Biochemist: The target is the tRNA threonylcarbamoyladenosine biosynthesis protein TsaE from Campylobacterota: MEVVAPLVDVESVAKSVIASVRKSAGESAVILLYGELAAGKTTLVSKIVELLGGGVATSPTFSLQQCYGAKLFHYDFYRVDFEEILSLGLIDEFEKSGWHFVEWADKELKVLLLDAGFTLFELNIEASGTKERKYRLKAIDA

The starting nanobody, numbered sequentially along its chain, is: QVQLVETGGGLVQPGGSLRLSCTASGFTVGDYHMTWYRQAPGKQRELVAVISKRRGKTNYTDSVRGRFTISRDNTKNMVYLQMNSLKPEDTAVYYCNVLGGKSWGQGTQVTVSS

Computed backbone of the complex, before any changes:
């Protein structure tokens, strides 16, 4: 999936992401979000959570994880490195059934998740001119 | 270049123990995140354990947590997997690697059967 959309049209992008993940995944998926600071990663995840019935989303930056019901999980690893993620046992959380949205995953975490056999997607958000973003969702095979 | 040789597998009864060894050459194990994987017949290779570079922080898949221990010896350039309380479902070929490594050894067969 690849979409260029205005910043204000995040709901339409969220619907496209939901449709694409449902087409390729069963009950569980890990979606890694890439983009520079202020690219709109948290805003997009918040909209997806709202559309899936998870209520008003809040940032997980300080708690590292926010759960929305039993099936939606949102992570922000901006403040932690791979060794810290291992020490906190956060890898076990990805085994829970549902969709896991991960901001600021590093390369080592991605490799671990692939090697462990998780269903993985990458969602890239890039600037496209002054008022638009390019969103690219790709399924990643192990 | 990079080589990984797994040893210590064998046939063991349920509840038994084995210690697997991984001898590495072409790199220093302490400079990389090191992993153990296993592959049962007809199944995909799955992660078992990881030990981080430098500080040696560890993590395990749920099915082995509390029974298996990954460790390393930087002076011998070796990585170990201590396996206790073995179950029939632990039967597999076991492999070590660097995290993300594309070169695989032959592995070592572990068979848990009464």
């Amino acid at each position: 999936m690849e979409v260029v959309a205005p910043l204000v049209d995040v709901e339409s992008v969220a619907k496209s992401v939901i449709a694409s993940v449902r087409k390729s995944a069963g009950e569980s998926a890990v979606i890694l979000l890439y983009g520079e600071l202020a690219a709109g990663k948290t805003t997009l995840v918040s909209k997806i959570v709202e559309l899936l019935g998870g209520g008003v989303a809040t940032s997980p930056t300080f708690s590292l994880q926010q759960c929305y019901g039993a099936k939606l999980f949102h992570y922000d690893f901006y403040r932690v490195d791979f060794e810290e993620i291992l020490s906190l046992g956060l890898i076990d959380e990805f085994e829970k059934s549902g969709w896991h949205f991960v901001e600021w995953a590093d390369k080592e975490l991605k490799v671990l998740l692939l090697d462990a056999g998780f269903t993985l997607f990458e969602l890239n958000i890039e600037a496209s001119g002054t008022k638009e973003r390019k969103y690219r969702l790709k399924a990643i095979d192990a | 270049q990079v080589q990984l040789v797994e040893t210590g597998g064998g046939l063991v009864q349920p509840g038994g123990s084995l210690r697997l060894s991984c001898t590495a050459s072409g790199f220093t194990v302490g400079d990389y995140h090191m992993t153990w994987y296993r592959q049962a017949p007809g199944k995909q290779r799955e992660l078992v354990a990881v030990i981080s570079k430098r500080r040696g922080k560890t993590n395990y898949t749920d099915s082995v947590r509390g029974r298996f221990t990954i460790s390393r010896d930087n002076t011998k350039n070796m990585v170990y997997l201590q396996m206790n309380s073995l179950k029939p479902e632990d039967t597999a070929v076991y492999y070590c690697n660097v995290l993300g490594g594309k070169s695989w050894g032959q592995g070592t067969q572990v068979t848990v059967s009464s």

Every structure and outcome here is a computational prediction, unconfirmed by experiment.

What do Lys57Gln in the binder's CDR2 and Leu99Glu in its CDR3 do together?

Structural biologist: The starting design has no reliable placement on the target, so neither old residue has assignable contacts. The pair ranks lower. The variant has no clear placement either, leaving the result unexplained.

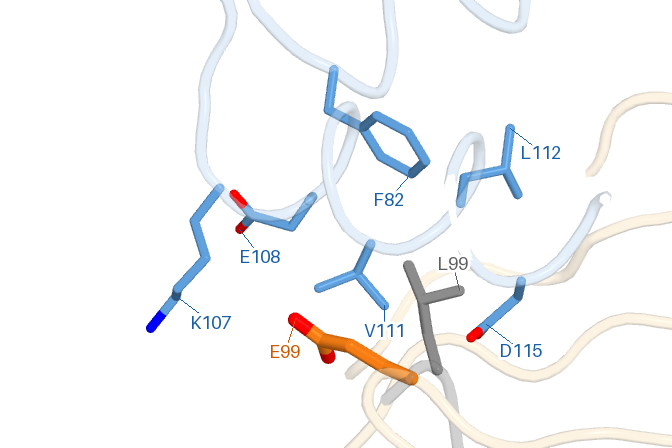
Leu99Glu is shown with the old side chain gray, the new one orange, and target residues including Phe82, Val111 and Leu112 blue. Only one of the repeated predictions is pictured each time, with dashes for its possible hydrogen bonds; the discussion ignores those that don't recur across predictions.

Biochemist: What about Gly100Val in CDR3?

Structural biologist: The glycine's partners are likewise unknown. Computed binding goes down, with no dependable structure to show why.

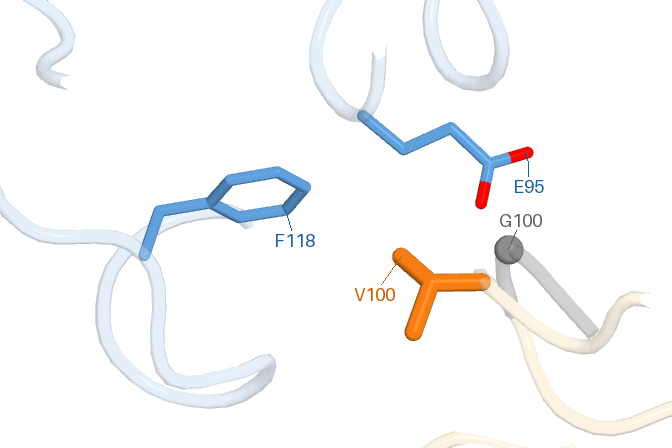
Gly100Val appears with target Glu95 and Phe118, the old binder overlaid on the new pose.

Biochemist: And Leu99Trp alone?

Structural biologist: Again, the leucine has no defined contacts. The predicted effect is negative, so the starting design remains the current lead. Tryptophan may be too bulky, though the placement is too uncertain to tell.

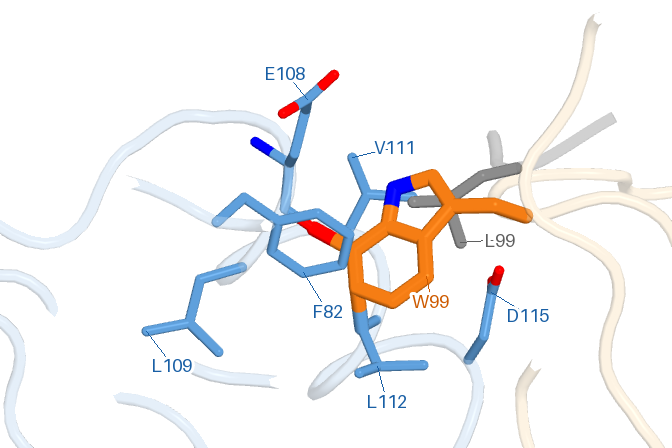
Leu99Trp is drawn with target Phe82, Glu108, Val111 and Leu112.

Biochemist: How do Arg54Lys and Arg55Gly fare together in CDR2?

Structural biologist: Neither arginine has identifiable partners. This trial comes out ahead in the prediction, and both substitutions carry forward. The binder now takes a definite position: its Lys54 forms a salt bridge with target Asp81 and rests against target Glu83, while the backbones of Lys54 and Gly55 hydrogen-bond to that glutamate. Glycine's flexibility may let the loop curl around the carboxylate, but neither substitution can be credited alone.

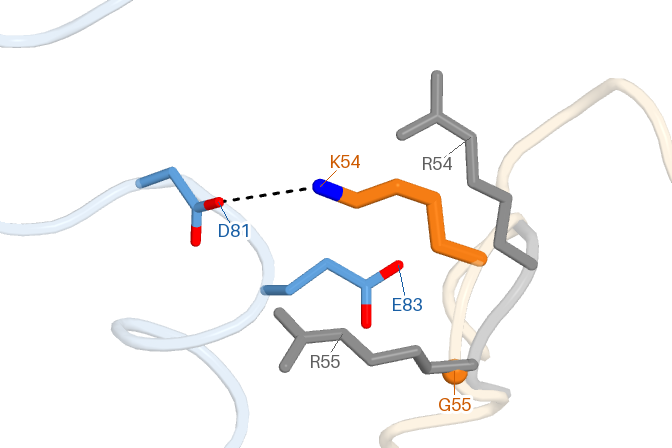
Arg54Lys and Arg55Gly are shown with target Asp81 and Glu83.

Biochemist: What happens with Tyr32Asn in CDR1?

Structural biologist: The tyrosine makes no consistent contact with the target. The variant ranks lower than the current lead, and its placement becomes uncertain. Contacts don't explain this; perhaps the ring supports the binder's own loops.

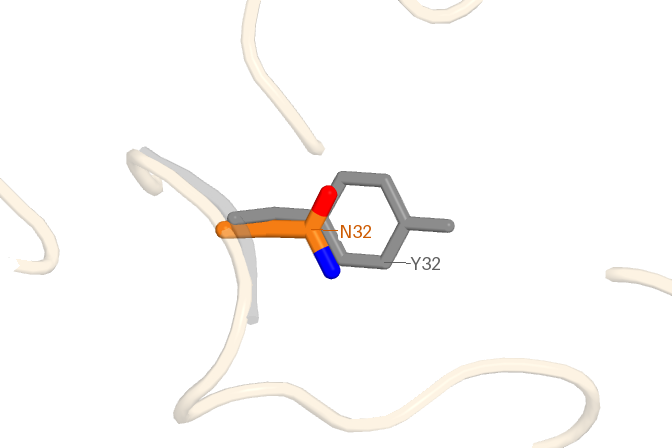
Tyr32Asn is overlaid on the earlier design's pose, with no target residue near enough to draw.

Biochemist: And Gly55Asn?

Structural biologist: The glycine's backbone hydrogen-bonds to target Glu83. Asparagine is predicted to diminish binding, and leaves no trustworthy arrangement to inspect. This turn may work best without a side chain.

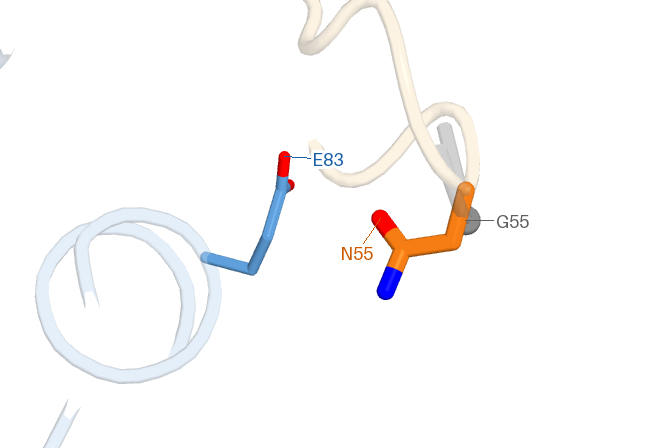
Gly55Asn appears beside target Glu83.

Biochemist: What does Val50Ala do in CDR2?

Structural biologist: The valine lies against target Leu86. Computed binding goes down sharply, and the binder loses its defined position. Alanine's smaller side chain probably gives up hydrophobic packing, either against the target or within the binder.

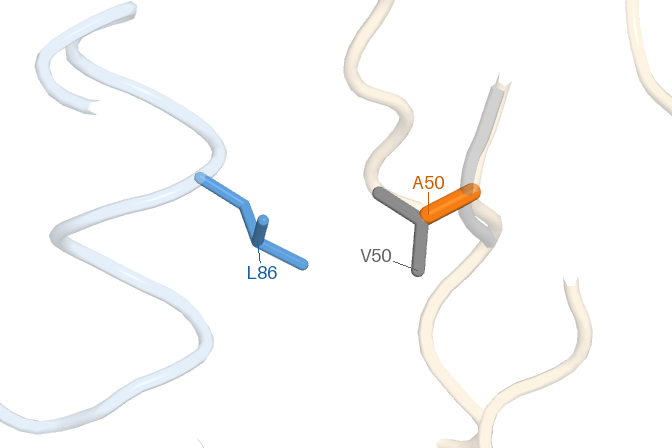
Val50Ala is overlaid on the earlier design's pose, with target Leu86.

Biochemist: How about Gly100Arg?

Structural biologist: In the current lead, the glycine's backbone hydrogen-bonds to target Asp115. The variant ranks far lower and cannot be placed reliably. Although arginine could in principle pair with aspartate, this result and the earlier valine suggest the position needs glycine's small size or flexibility.

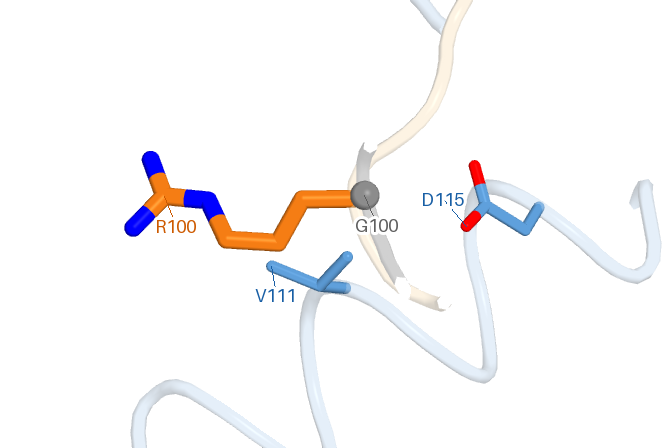
Gly100Arg is drawn with target Val111 and Asp115.

Biochemist: What comes of Lys54Ser with Gly101Asn?

Structural biologist: The lysine pairs with target Asp81 and contacts Glu83, while Gly101 in the binder's CDR3 has no lasting partner. Together they come out behind in the prediction, with no clear interface. Losing the salt bridge or stiffening CDR3 could each be responsible.

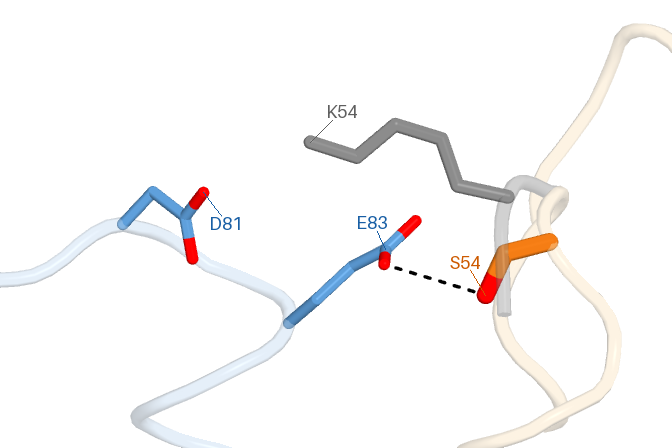
Lys54Ser is shown with target Asp81 and Glu83.

Biochemist: And Thr58Arg with Leu99Ala?

Structural biologist: The threonine, in CDR2, only grazes target Leu86, whereas the leucine nestles against target Phe82, Val111 and Leu112. The predicted effect is strongly negative, and the placement is unresolved. Withdrawing leucine from that hydrophobic patch is a plausible cause, though the arginine may contribute.

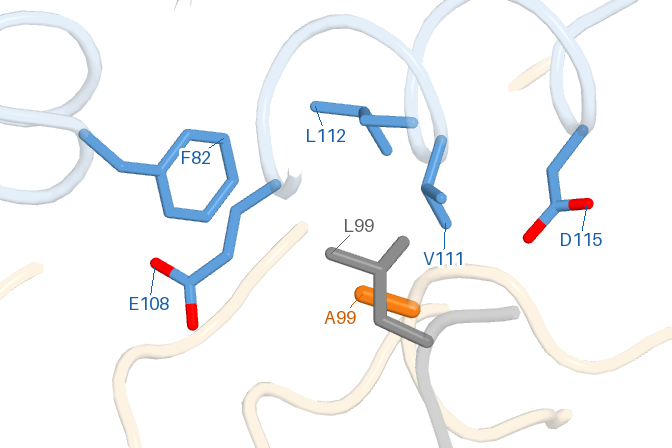
Leu99Ala appears with target Phe82, Val111 and Leu112.

Biochemist: What about Asn59Trp in CDR2?

Structural biologist: The asparagine touches target Leu86 and Ile91 and hydrogen-bonds to the backbone of Leu86. The substitution is predicted to boost binding greatly and joins the current lead. Tryptophan lies against target Ile91, Leu112 and Ala116, and the binder shifts.

Its framework Leu47 now meets target Asp115, adding a hydrogen bond between their backbones. Binder Lys53 trades a salt bridge with target Glu108 for a backbone hydrogen bond to Glu83. Binder His33 loses its hydrogen bond to target Glu108, and binder Val50 leaves target Leu86. Burying a broad ring against nonpolar helical residues probably outweighs those losses.

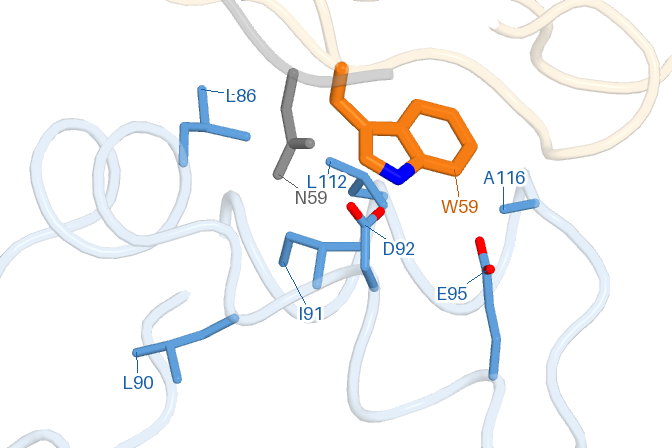
Asn59Trp is drawn with target Leu86, Ile91, Leu112 and Ala116.

Biochemist: How does His33Lys fare in CDR1?

Structural biologist: The histidine sits against target Phe82, Glu83 and Glu108. Lysine comes out far behind in the prediction, without a settled position for the binder. Despite the neighboring acids, a compact ring may matter more here than positive charge.

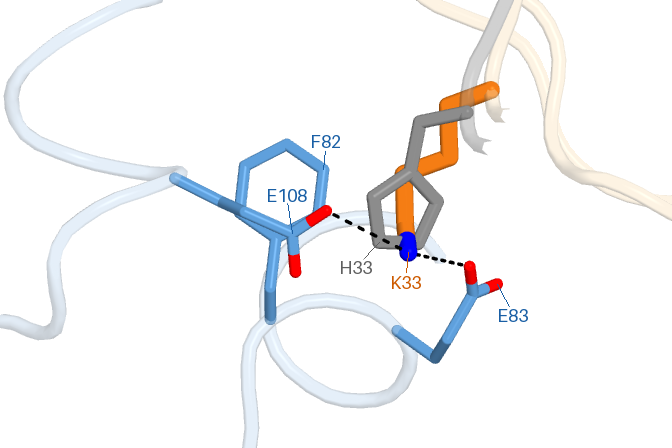
His33Lys is shown with target Phe82, Glu83 and Glu108.

Biochemist: What does Lys54Ser do by itself?

Structural biologist: The lysine now touches target Glu83 and hydrogen-bonds to it through the backbone, with no salt bridge to Asp81. Computed binding is essentially unchanged, and the current lead keeps lysine. Serine makes its own hydrogen bond to Glu83, while binder Ser52 and Lys53 lose theirs, so the changes may cancel. That casts some suspicion on Gly101Asn in the earlier pair, although the interface has since shifted.

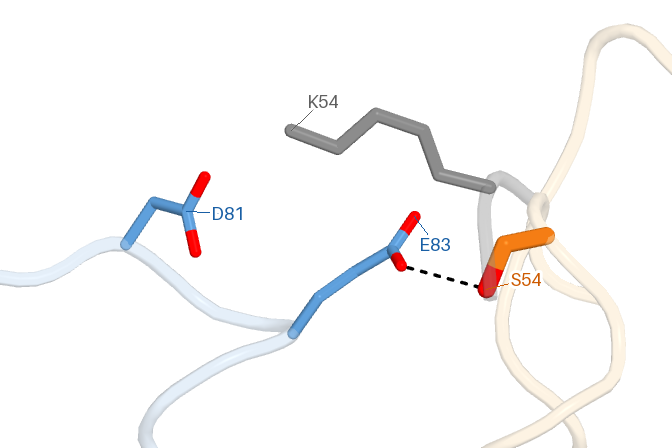
Lys54Ser appears alongside target Asp81 and Glu83.

Biochemist: And Lys57Tyr?

Structural biologist: The lysine lies along target Leu86 and Ser87. Tyrosine ranks higher and is carried into the current lead. It touches the same residues, so the contacts alone don't explain the gain; a rigid aromatic face may cover them better than a flexible, charged chain.

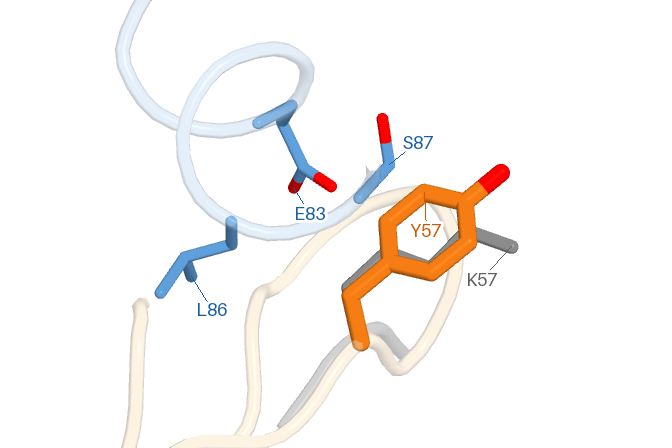
Lys57Tyr is drawn with target Glu83, Leu86 and Ser87.

Biochemist: What about Ser52Tyr with Lys53Asn in CDR2?

Structural biologist: Both old residues hydrogen-bond to target Glu83, the lysine through its backbone. Computed binding goes down steeply, and no credible arrangement emerges. Tyrosine might crowd the loop around the glutamate, but the two effects cannot be separated.

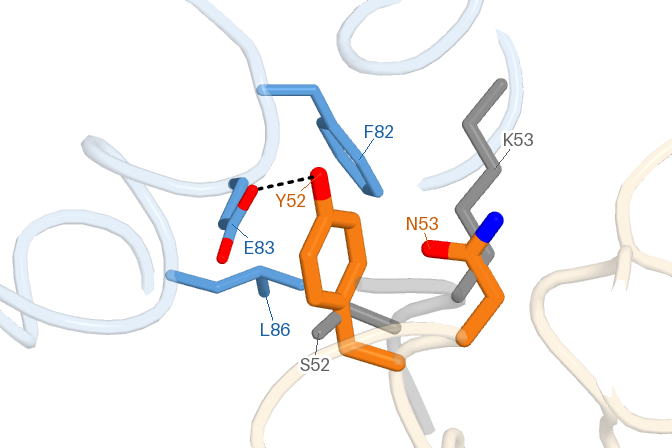
Ser52Tyr and Lys53Asn are shown with target Phe82, Glu83 and Leu86.

Biochemist: And Lys53Tyr with Leu99Asn?

Structural biologist: The lysine's backbone bonds to target Glu83, and the leucine now contacts target Phe82, Glu108 and Val111. This pair ranks far lower, with its placement uncertain. Polar asparagine probably suits that largely nonpolar patch poorly, though disturbing CDR2 could also matter.

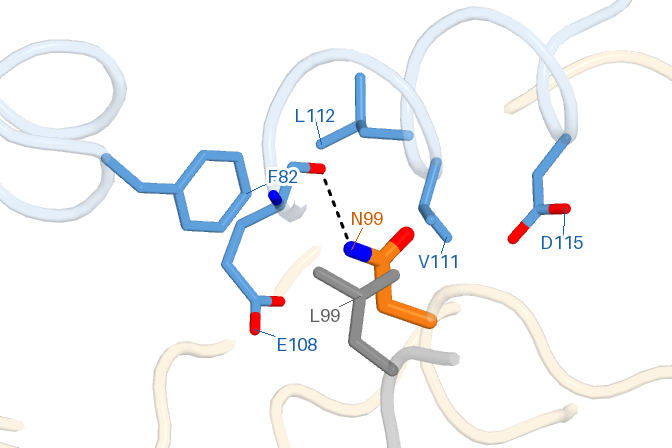
Leu99Asn appears with target Phe82, Glu108 and Val111.

Biochemist: Which design is best overall?

Structural biologist: The one carrying Arg54Lys, Arg55Gly, Lys57Tyr and Asn59Trp. It ranks far higher than the start, and its interface is predicted with moderate confidence. Its sequence is: QVQLVETGGGLVQPGGSLRLSCTASGFTVGDYHMTWYRQAPGKQRELVAVISKKGGYTWYTDSVRGRFTISRDNTKNMVYLQMNSLKPEDTAVYYCNVLGGKSWGQGTQVTVSS

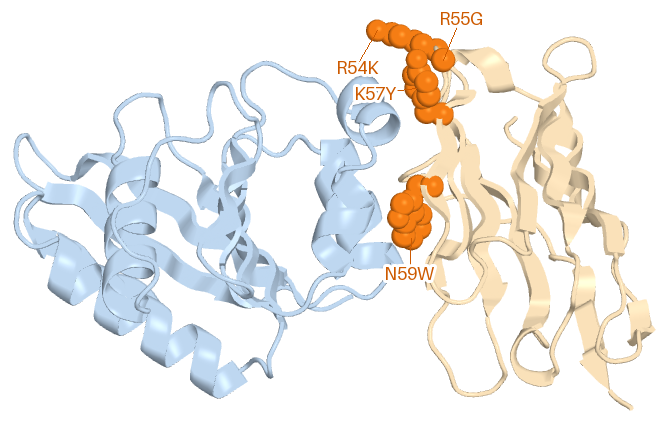
The whole final complex shows the target pale blue, the binder pale orange, and side chains differing from the start as orange spheres.

Biochemist: So what does this target want from a binder?

Structural biologist: The predictions favor aromatic CDR2 side chains against its helices: above all Trp59 on target Ile91, Leu112 and Ala116, then Tyr57 on target Leu86 and Ser87. They also favor a loop at binder positions 52 to 55 that hydrogen-bonds to target Glu83, with serine at 52, glycine at 55, and either lysine or serine at 54.

Around these, the best design keeps His33 and hydrophobic Leu99 against target Phe82, and Val50 against target Leu112. Its framework makes contacts too, though no trial tests them: Tyr37 and Leu47 engage target Asp115, and binder Arg65 forms salt bridges with target Asp92 and Glu95. Binder Asp62 lies near that same Glu95, a possible repulsion.

The predictions argue against shrinking the binder's Val50, adding side chains at Gly55 or Gly100, or swapping the rings of Tyr32 and His33 for asparagine and lysine. Every design replacing Leu99 also falls behind, though only tryptophan is tried alone. Even among the target's acidic residues, they appear to favor close packing and backbone hydrogen bonds over added positive charge.